# Designing a minibinder for a HEPN domain-containing protein

The target, a HEPN domain-containing protein: MVERISKKEALIRAKDEFKRAEEELKAANILQEKEFYYKSIVSAYYTVYHAAKALLLIKCVDPKTHEGVERMFGLYYIKTGDFDTKIGKVIGRLRKMREEADYYPEIPFDREDSKEAIVLAREFLEKAKNIIKI

The starting minibinder: QPPLSPEQQRRLARYRERLARALEEAEAKSRAAGVDAPLEPLSADLRLSPDARIAVFRVRAPDGEGLYDYIVTLSDRDDDAYTRRVRLPPQ

Folding the sequences together gives this model.
Amino acid sequence: MVERISKKEALIRAKDEFKRAEEELKAANILQEKEFYYKSIVSAYYTVYHAAKALLLIKCVDPKTHEGVERMFGLYYIKTGDFDTKIGKVIGRLRKMREEADYYPEIPFDREDSKEAIVLAREFLEKAKNIIKI
Amino acid sequence: QPPLSPEQQRRLARYRERLARALEEAEAKSRAAGVDAPLEPLSADLRLSPDARIAVFRVRAPDGEGLYDYIVTLSDRDDDAYTRRVRLPPQ
Repeated sequence: MVERISKKEALIRAKDEFKRAEEELKAANILQEKEFYYKSIVSAYYTVYHAAKALLLIKCVDPKTHEGVERMFGLYYIKTGDFDTKIGKVIGRLRKMREEADYYPEIPFDREDSKEAIVLAREFLEKAKNIIKI
Repeated sequence: QPPLSPEQQRRLARYRERLARALEEAEAKSRAAGVDAPLEPLSADLRLSPDARIAVFRVRAPDGEGLYDYIVTLSDRDDDAYTRRVRLPPQ
């Protein structure tokens, strides 16, 4: 049997990934409220990561790495025009914020940094929700 | 601070135009805020993730108190630089 994800399996997994994205956005808001700004930004990134995975699964695409998700989302959703380029670039922007925090932990994030990350993640998730229709 | 490695220099050369745009924007913002000094990256403070390059510049704050760090992150996956400005606490 060729190892391909069926449309039925892809839809089930897409729903699970989208539910995970919604949970990560909720976590990002809670973490900001508790003043854990770095962790809030990380959860905002995972909101977008899981939403992008869900959309790719709808097209039966299942990349296994963060880099793969970003590259395939660009190919299947941004290059095609299905996602506005500005909103689609949120994946890269939030990844860079998370990477900055990993490599420069001594430079703090504040409430406005995490608010920006949450706003971007929410906008991405709402667009993804309108496309995925689940 | 150690000088950039040959590989780091090759990666910066690929990013040169993107970094130049980010620096021009940061210098314009600093001049508009009253800081009349060219921005320089903090030499050798170059930290790499698998597909990103991070450079940090330090600039005196417009009010003469403290410093700013400009953190510029470039990626091979897209054309945009991510730039964050951080006000360092007063000494």

All structures and outcomes here come from computation, not from experiment.

## Step 1

What happens when the binder takes the strand swaps R47Q, V56S and R84E?

Prediction: It is expected to bind more weakly, with no reliable pose. In the starting design, R47 forms a salt bridge with target E106, V56 rests on target Y104, and R84 bridges target E100 and D113. Glutamate at 84 would face two like charges, one plausible cause.

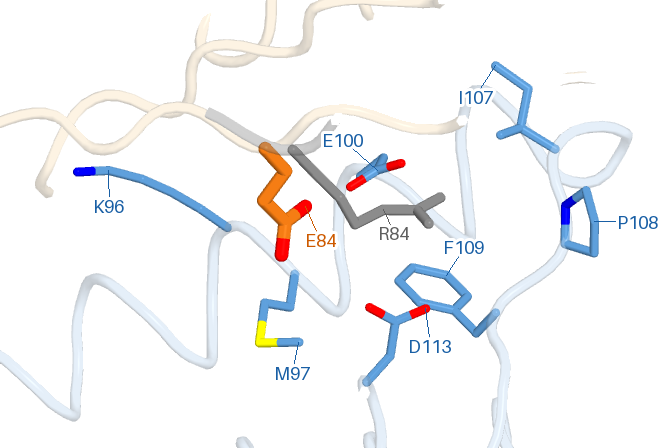
R84E on the earlier pose near target E100 and D113, with the old side chain gray, the new one orange and target residues blue. In every panel, a dashed line is a polar contact in that particular model; the text counts only contacts that most of the models share.

## Step 2

How does the binder fare with S49K in a loop and I71R and R84V on neighboring strands?

Prediction: Weaker binding is predicted, and the placement is uncertain. Binder S49 touched target Y103, and I71 lay against target E100 and I107. Arginine at 71 puts charge beside a nonpolar side chain, while valine at 84 cannot form salt bridges. Either could hurt.

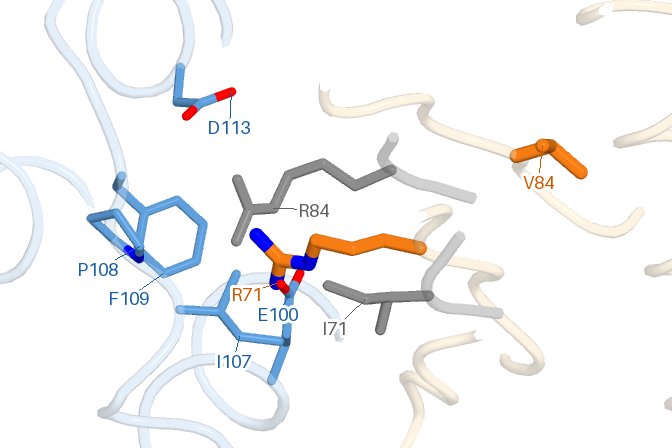
R84V and I71R on the earlier pose, near target E100, I107 and D113.

## Step 3

What do the strand swaps R47M and I54L do alongside the loop swap R77D?

Prediction: The variant is predicted to bind more weakly and finds no dependable position. Binder R47 and I54 both leaned on target Y103 and Y104. Methionine and leucine could still do so, but methionine cannot pair with target E106, and aspartate reverses the charge that paired binder R77 with target E70.

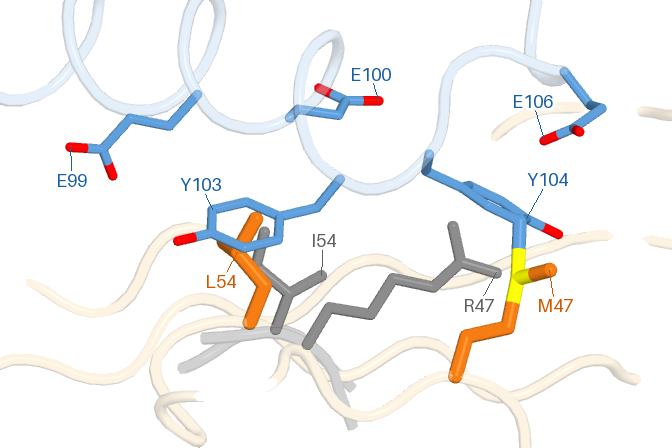
I54L and R47M near target Y103, Y104 and E106.

## Step 4

Suppose the binder carries R47N, S49R and R84Q. What follows?

Prediction: Modelled binding is weaker, without a trustworthy pose. Asparagine and glutamine can donate hydrogen bonds, as binder R47 and R84 did to the backbone of target Y103 and P108, but they carry no charge. A new arginine at 49 appears not to compensate.

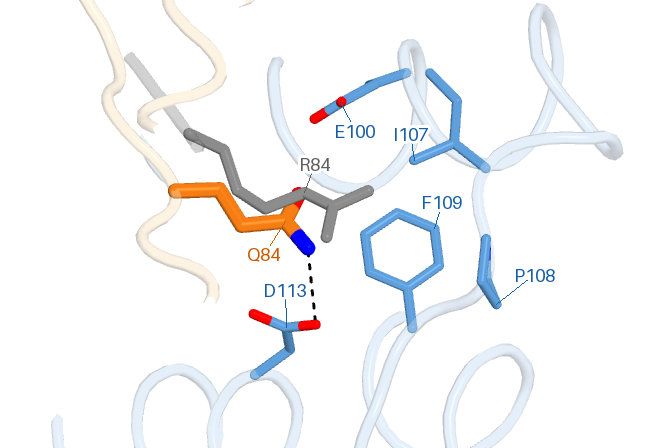
R84Q near target E100, P108 and D113.

## Step 5

How does the binder respond to I71N, R77Y and, on its fourth strand, Y82Q?

Prediction: It is predicted to bind more weakly, and its docking is unresolved. Binder Y82 lay along target K96 and M97 and hydrogen-bonded to E100. Amides at 71 and 82 offer less nonpolar surface, and tyrosine at 77 gives up the salt bridge to target E70.

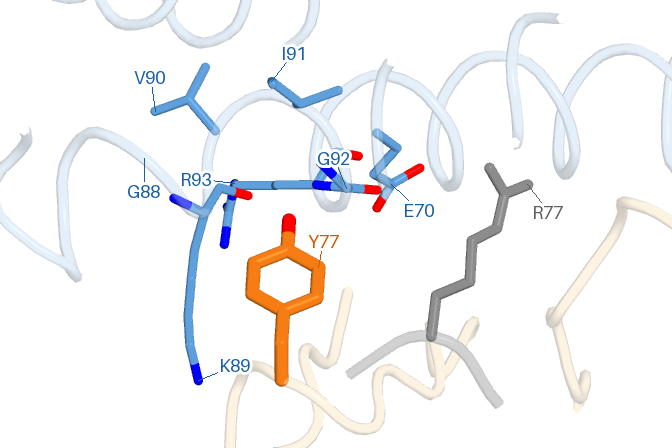
R77Y on the earlier pose, near target E70 and G92.

## Step 6

What comes of pairing T73P, in the binder's third strand, with R77H?

Prediction: Binding is expected to weaken, and no clear pose emerges. Binder T73 sat against target K96. Proline lacks a backbone NH and may disrupt the strand, while the shorter, mostly neutral histidine is a poorer partner for target E70.

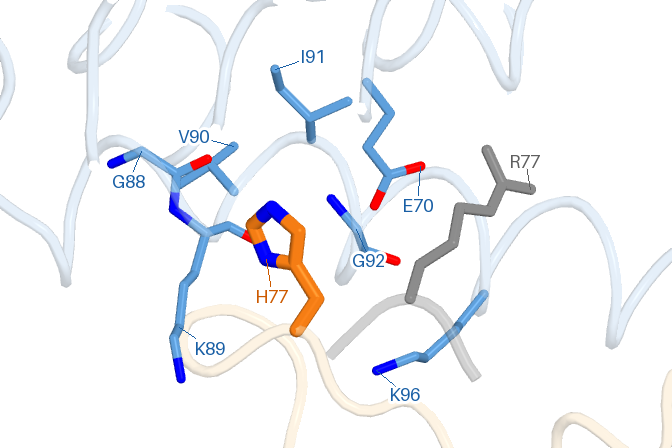
R77H on the earlier pose, near target E70 and K96.

## Step 7

What about Q8A in the binder's first helix, together with I71L in its third strand?

Prediction: This variant is predicted to bind far more tightly and becomes the best design so far. Binder L71 keeps isoleucine's contacts with target E100 and I107 and also reaches Y104. Elsewhere, binder R84 gains a hydrogen bond to the backbone of target I107, and binder R87 gains salt bridges to target D110 and D113.

Leucine branches farther from the backbone, which may suit this patch. Position 8 has no steady target contact, but the two swaps cannot be credited separately. Both carry forward.

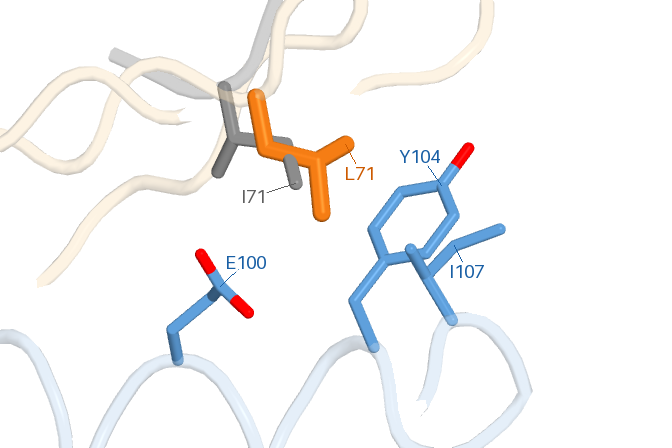
I71L among target E100, Y104 and I107.

## Step 8

How do R47S and the loop swaps S49H and D80S affect the best design so far?

Prediction: Much weaker binding is predicted, with no settled pose. Binder S49 only grazed target Y103, but R47 paired with target E106 and D80 with target K89. Two short, neutral serines cannot supply those salt bridges.

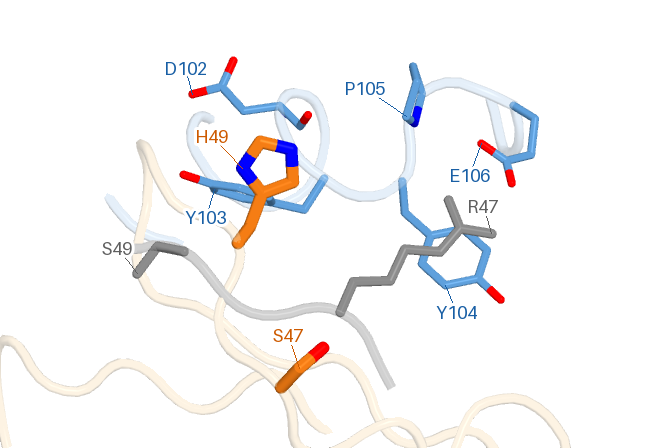
R47S and S49H on the earlier pose, near target Y103, Y104 and E106.

## Step 9

Where do R47V, R77H and the fourth-strand swap R87N leave the binder?

Prediction: It is expected to bind far more weakly. Binder V47 retains only a contact with target Y103, and H77 only one with target R95. Binder N87 just brushes target D110, and binder R58 loses target Y104. All three arginines had formed salt bridges, here including R77 with target E99, so lost charge pairing is a likely cause.

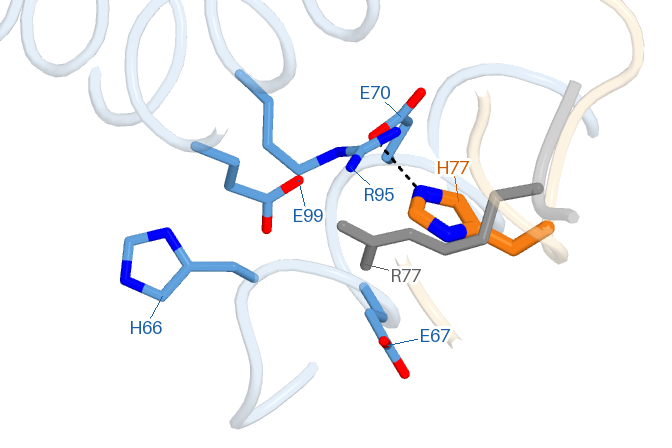
R77H near target E67, R95 and E99.

## Step 10

What is the effect of R47Q and R84M combined with the loop swap L88R?

Prediction: Computed binding is much weaker, and the pose is unreliable. Glutamine and methionine keep some of arginine's length but lack its charge for target E106, E100 and D113. Binder L88 had rested on target I107, a nonpolar partner that probably suits arginine less.

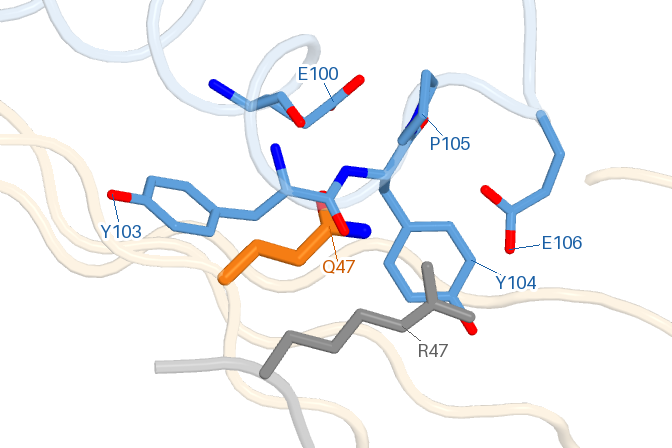
R47Q on the earlier pose, near target Y103, Y104 and E106.

## Step 11

How does the binder do with R58K in its second strand and R84Y in its fourth?

Prediction: It is predicted to bind far more weakly, with no convincing placement. Lysine keeps the charge of binder R58 but lacks the flat head that can lie against a ring such as target Y104. Tyrosine at 84 might touch target F109, yet cannot replace the salt bridges.

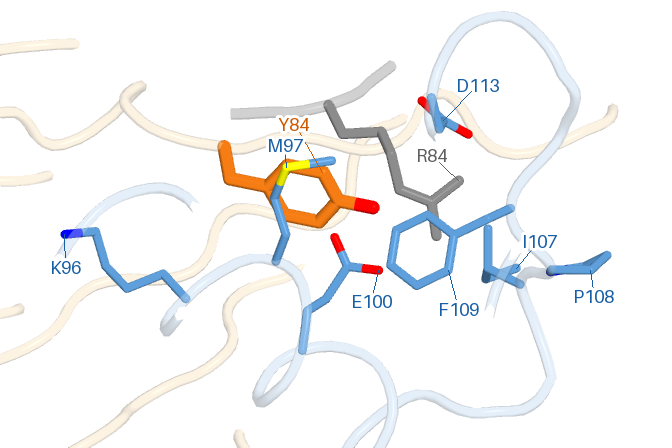
R84Y on the earlier pose, near target E100, F109 and D113.

## Step 12

What if Y82L, R84E and R87G all enter the binder's fourth strand?

Prediction: Binding is expected to be much weaker, and the docking is left in doubt. Leucine is smaller than the ring that covered target R93, K96 and M97. The other swaps remove both arginines facing target D113 and add a negative charge, probably turning attraction into repulsion.

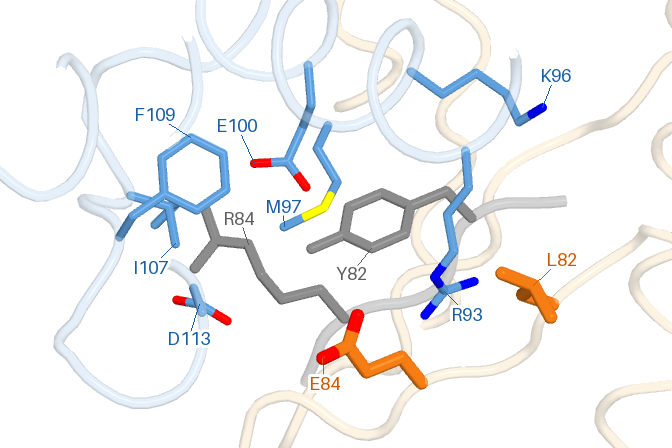
R84E and Y82L on the earlier pose, near target K96, M97, E100 and D113.

## Step 13

What results from K29E in the binder's first helix, V35N in a loop and S75T in its third strand?

Prediction: The variant is predicted to bind more tightly, and all three swaps stay in the best design so far. Binder S75 hydrogen-bonded to target R95, whereas T75 leans on target K96. Threonine's extra methyl and preference for strands may help. Positions 29 and 35 make no lasting target contact, and no swap is tested alone.

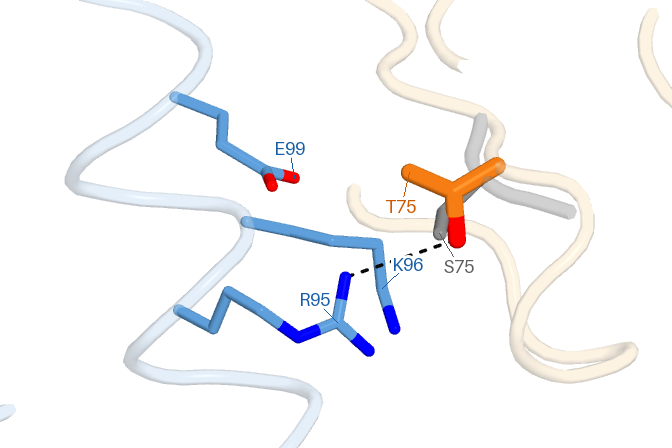
S75T near target R95, K96 and E99.

## Step 14

How does the binder fare with R16Y in its first helix and P62R and D63Q in its second strand?

Prediction: Tighter binding is predicted, so this becomes the best design so far, with all three swaps retained. None of these positions steadily touches the target before or after, and binder V86 loses its contact with target I107. The contacts do not explain the gain.

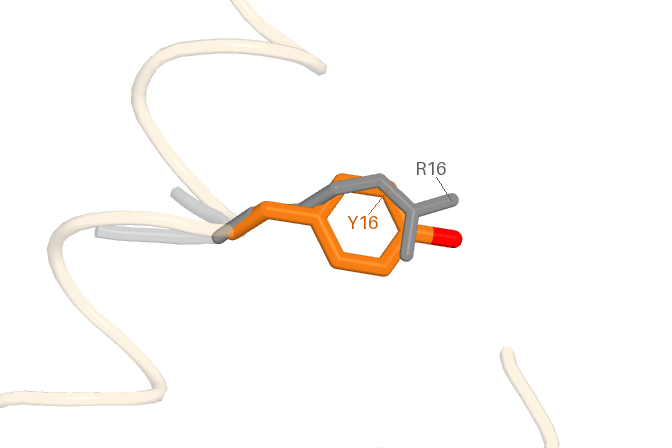
R16Y, with no target residue close enough to be drawn.

## Step 15

What happens with D45T in the binder's first strand and R77I and D78R in a loop?

Prediction: The variant is expected to bind far more weakly. Binder T45 keeps the hydrogen bond to target Y104, and I77 touches target E67 and R71. Binder R78 takes over the salt bridge to target E70, but sacrifices aspartate's bridges to target R95 and K96 and puts a like charge near K96.

Binder D80 also shifts from target K89 to K96, and binder R53 nears the like-charged target R71. The loop's original charge arrangement seems the better match.

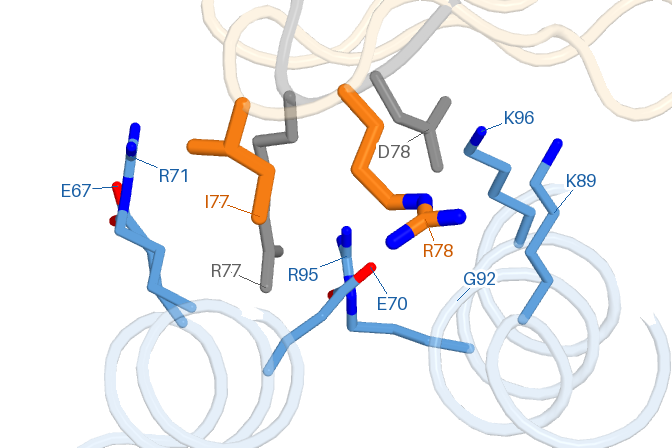
R77I and D78R near target E70, R71, R95 and K96.

## Step 16

What do the strand swaps R47Y and T73A do to the binder?

Prediction: Much weaker binding is predicted, without a credible pose. Tyrosine could in principle stack with target Y103 and Y104, but it cannot form arginine's salt bridge to E106. Alanine at 73 offers less surface to target K96.

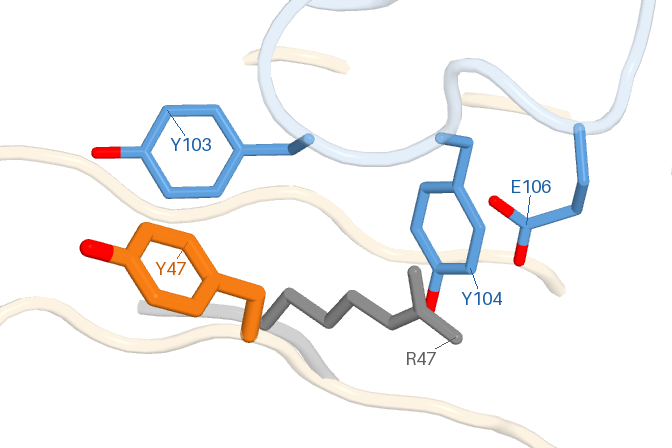
R47Y on the earlier pose, near target Y103, Y104 and E106.

## Step 17

How do S49H, R58F and R77D play out together in the binder?

Prediction: It is predicted to bind more weakly. Binder H49 skims target Y103 as serine did, and F58 keeps arginine's contacts with target Y104 and I107. Binder D77 gains a salt bridge to target R95 but now faces the like charges of E67 and E70, a trade that may explain the decline.

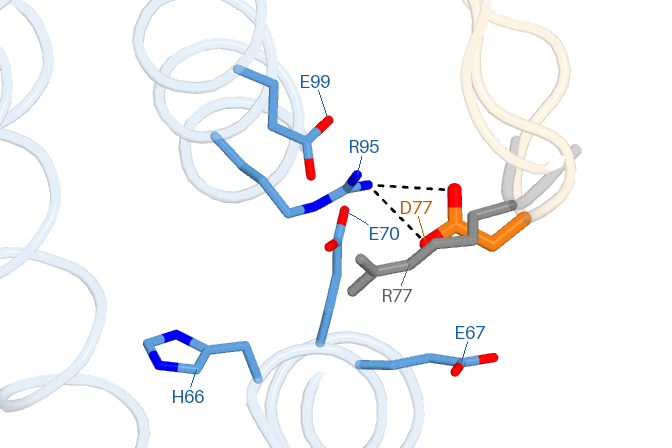
R77D near target E67, E70 and R95.

## Step 18

What follows from Y15F in the binder's first helix, Q63D in its second strand and D80G in a loop?

Prediction: Modelled binding weakens. Positions 15 and 63 have no persistent target contact. Binder G80 loses the salt bridge to target K89 and only grazes K96, while binder V86 regains target I107. The missing bridge may matter, though undoing the earlier swap at 63 could also contribute.

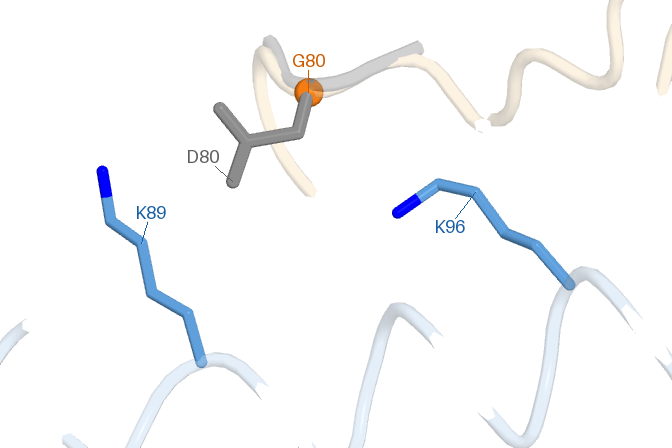
D80G near target K89 and K96.

## What this target wants from a binder

The best design overall comes from step 14: QPPLSPEAQRRLARYYERLARALEEAEAESRAAGNDAPLEPLSADLRLSPDARIAVFRVRARQGEGLYDYLVTLTDRDDDAYTRRVRLPPQ

It carries Q8A, R16Y, K29E, V35N, P62R, D63Q, I71L and S75T. It is predicted to bind far more tightly than the starting design, with a confidently modelled interface.

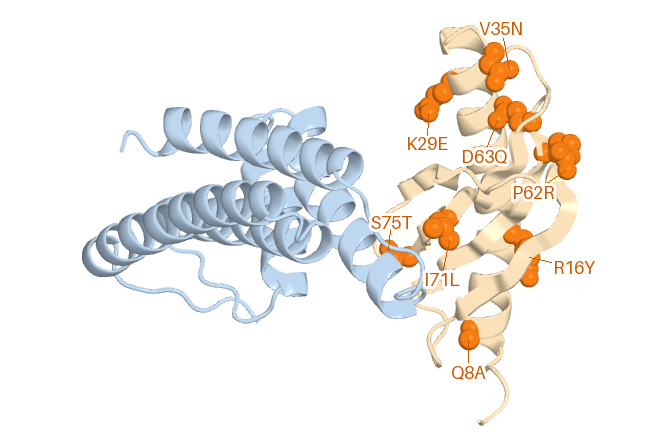
The final complex, with the target pale blue, the binder pale orange and side chains that differ from the start as orange spheres.

The predictions favor arginine at binder positions 47 and 84. R47 lies on target Y103 and Y104, hydrogen-bonds to the Y103 backbone and pairs with E106. R84 bridges target E100 and D113, hydrogen-bonds to the backbone of I107 and P108, and touches F109. Every variant replacing either is predicted to bind more weakly, though each also carries other swaps.

Around the target's tyrosines and I107, the predictions favor nonpolar packing from binder I54, V56 and L71, supported by R58 and a hydrogen bond from D45. Binder T73 and the broad ring of Y82 cover target K96, with Y82 also reaching R93 and M97. The binder's loop does best with mixed charges: R77 for target E70, D78 for R95 and K96, and D80 for K89.

The predictions argue against neutralizing or reversing these charges, putting polar side chains at 56 or 71, and placing proline in the third strand. They leave room for modest swaps at 71 and 75 and for changes away from the interface, whose effects the contacts alone do not reveal.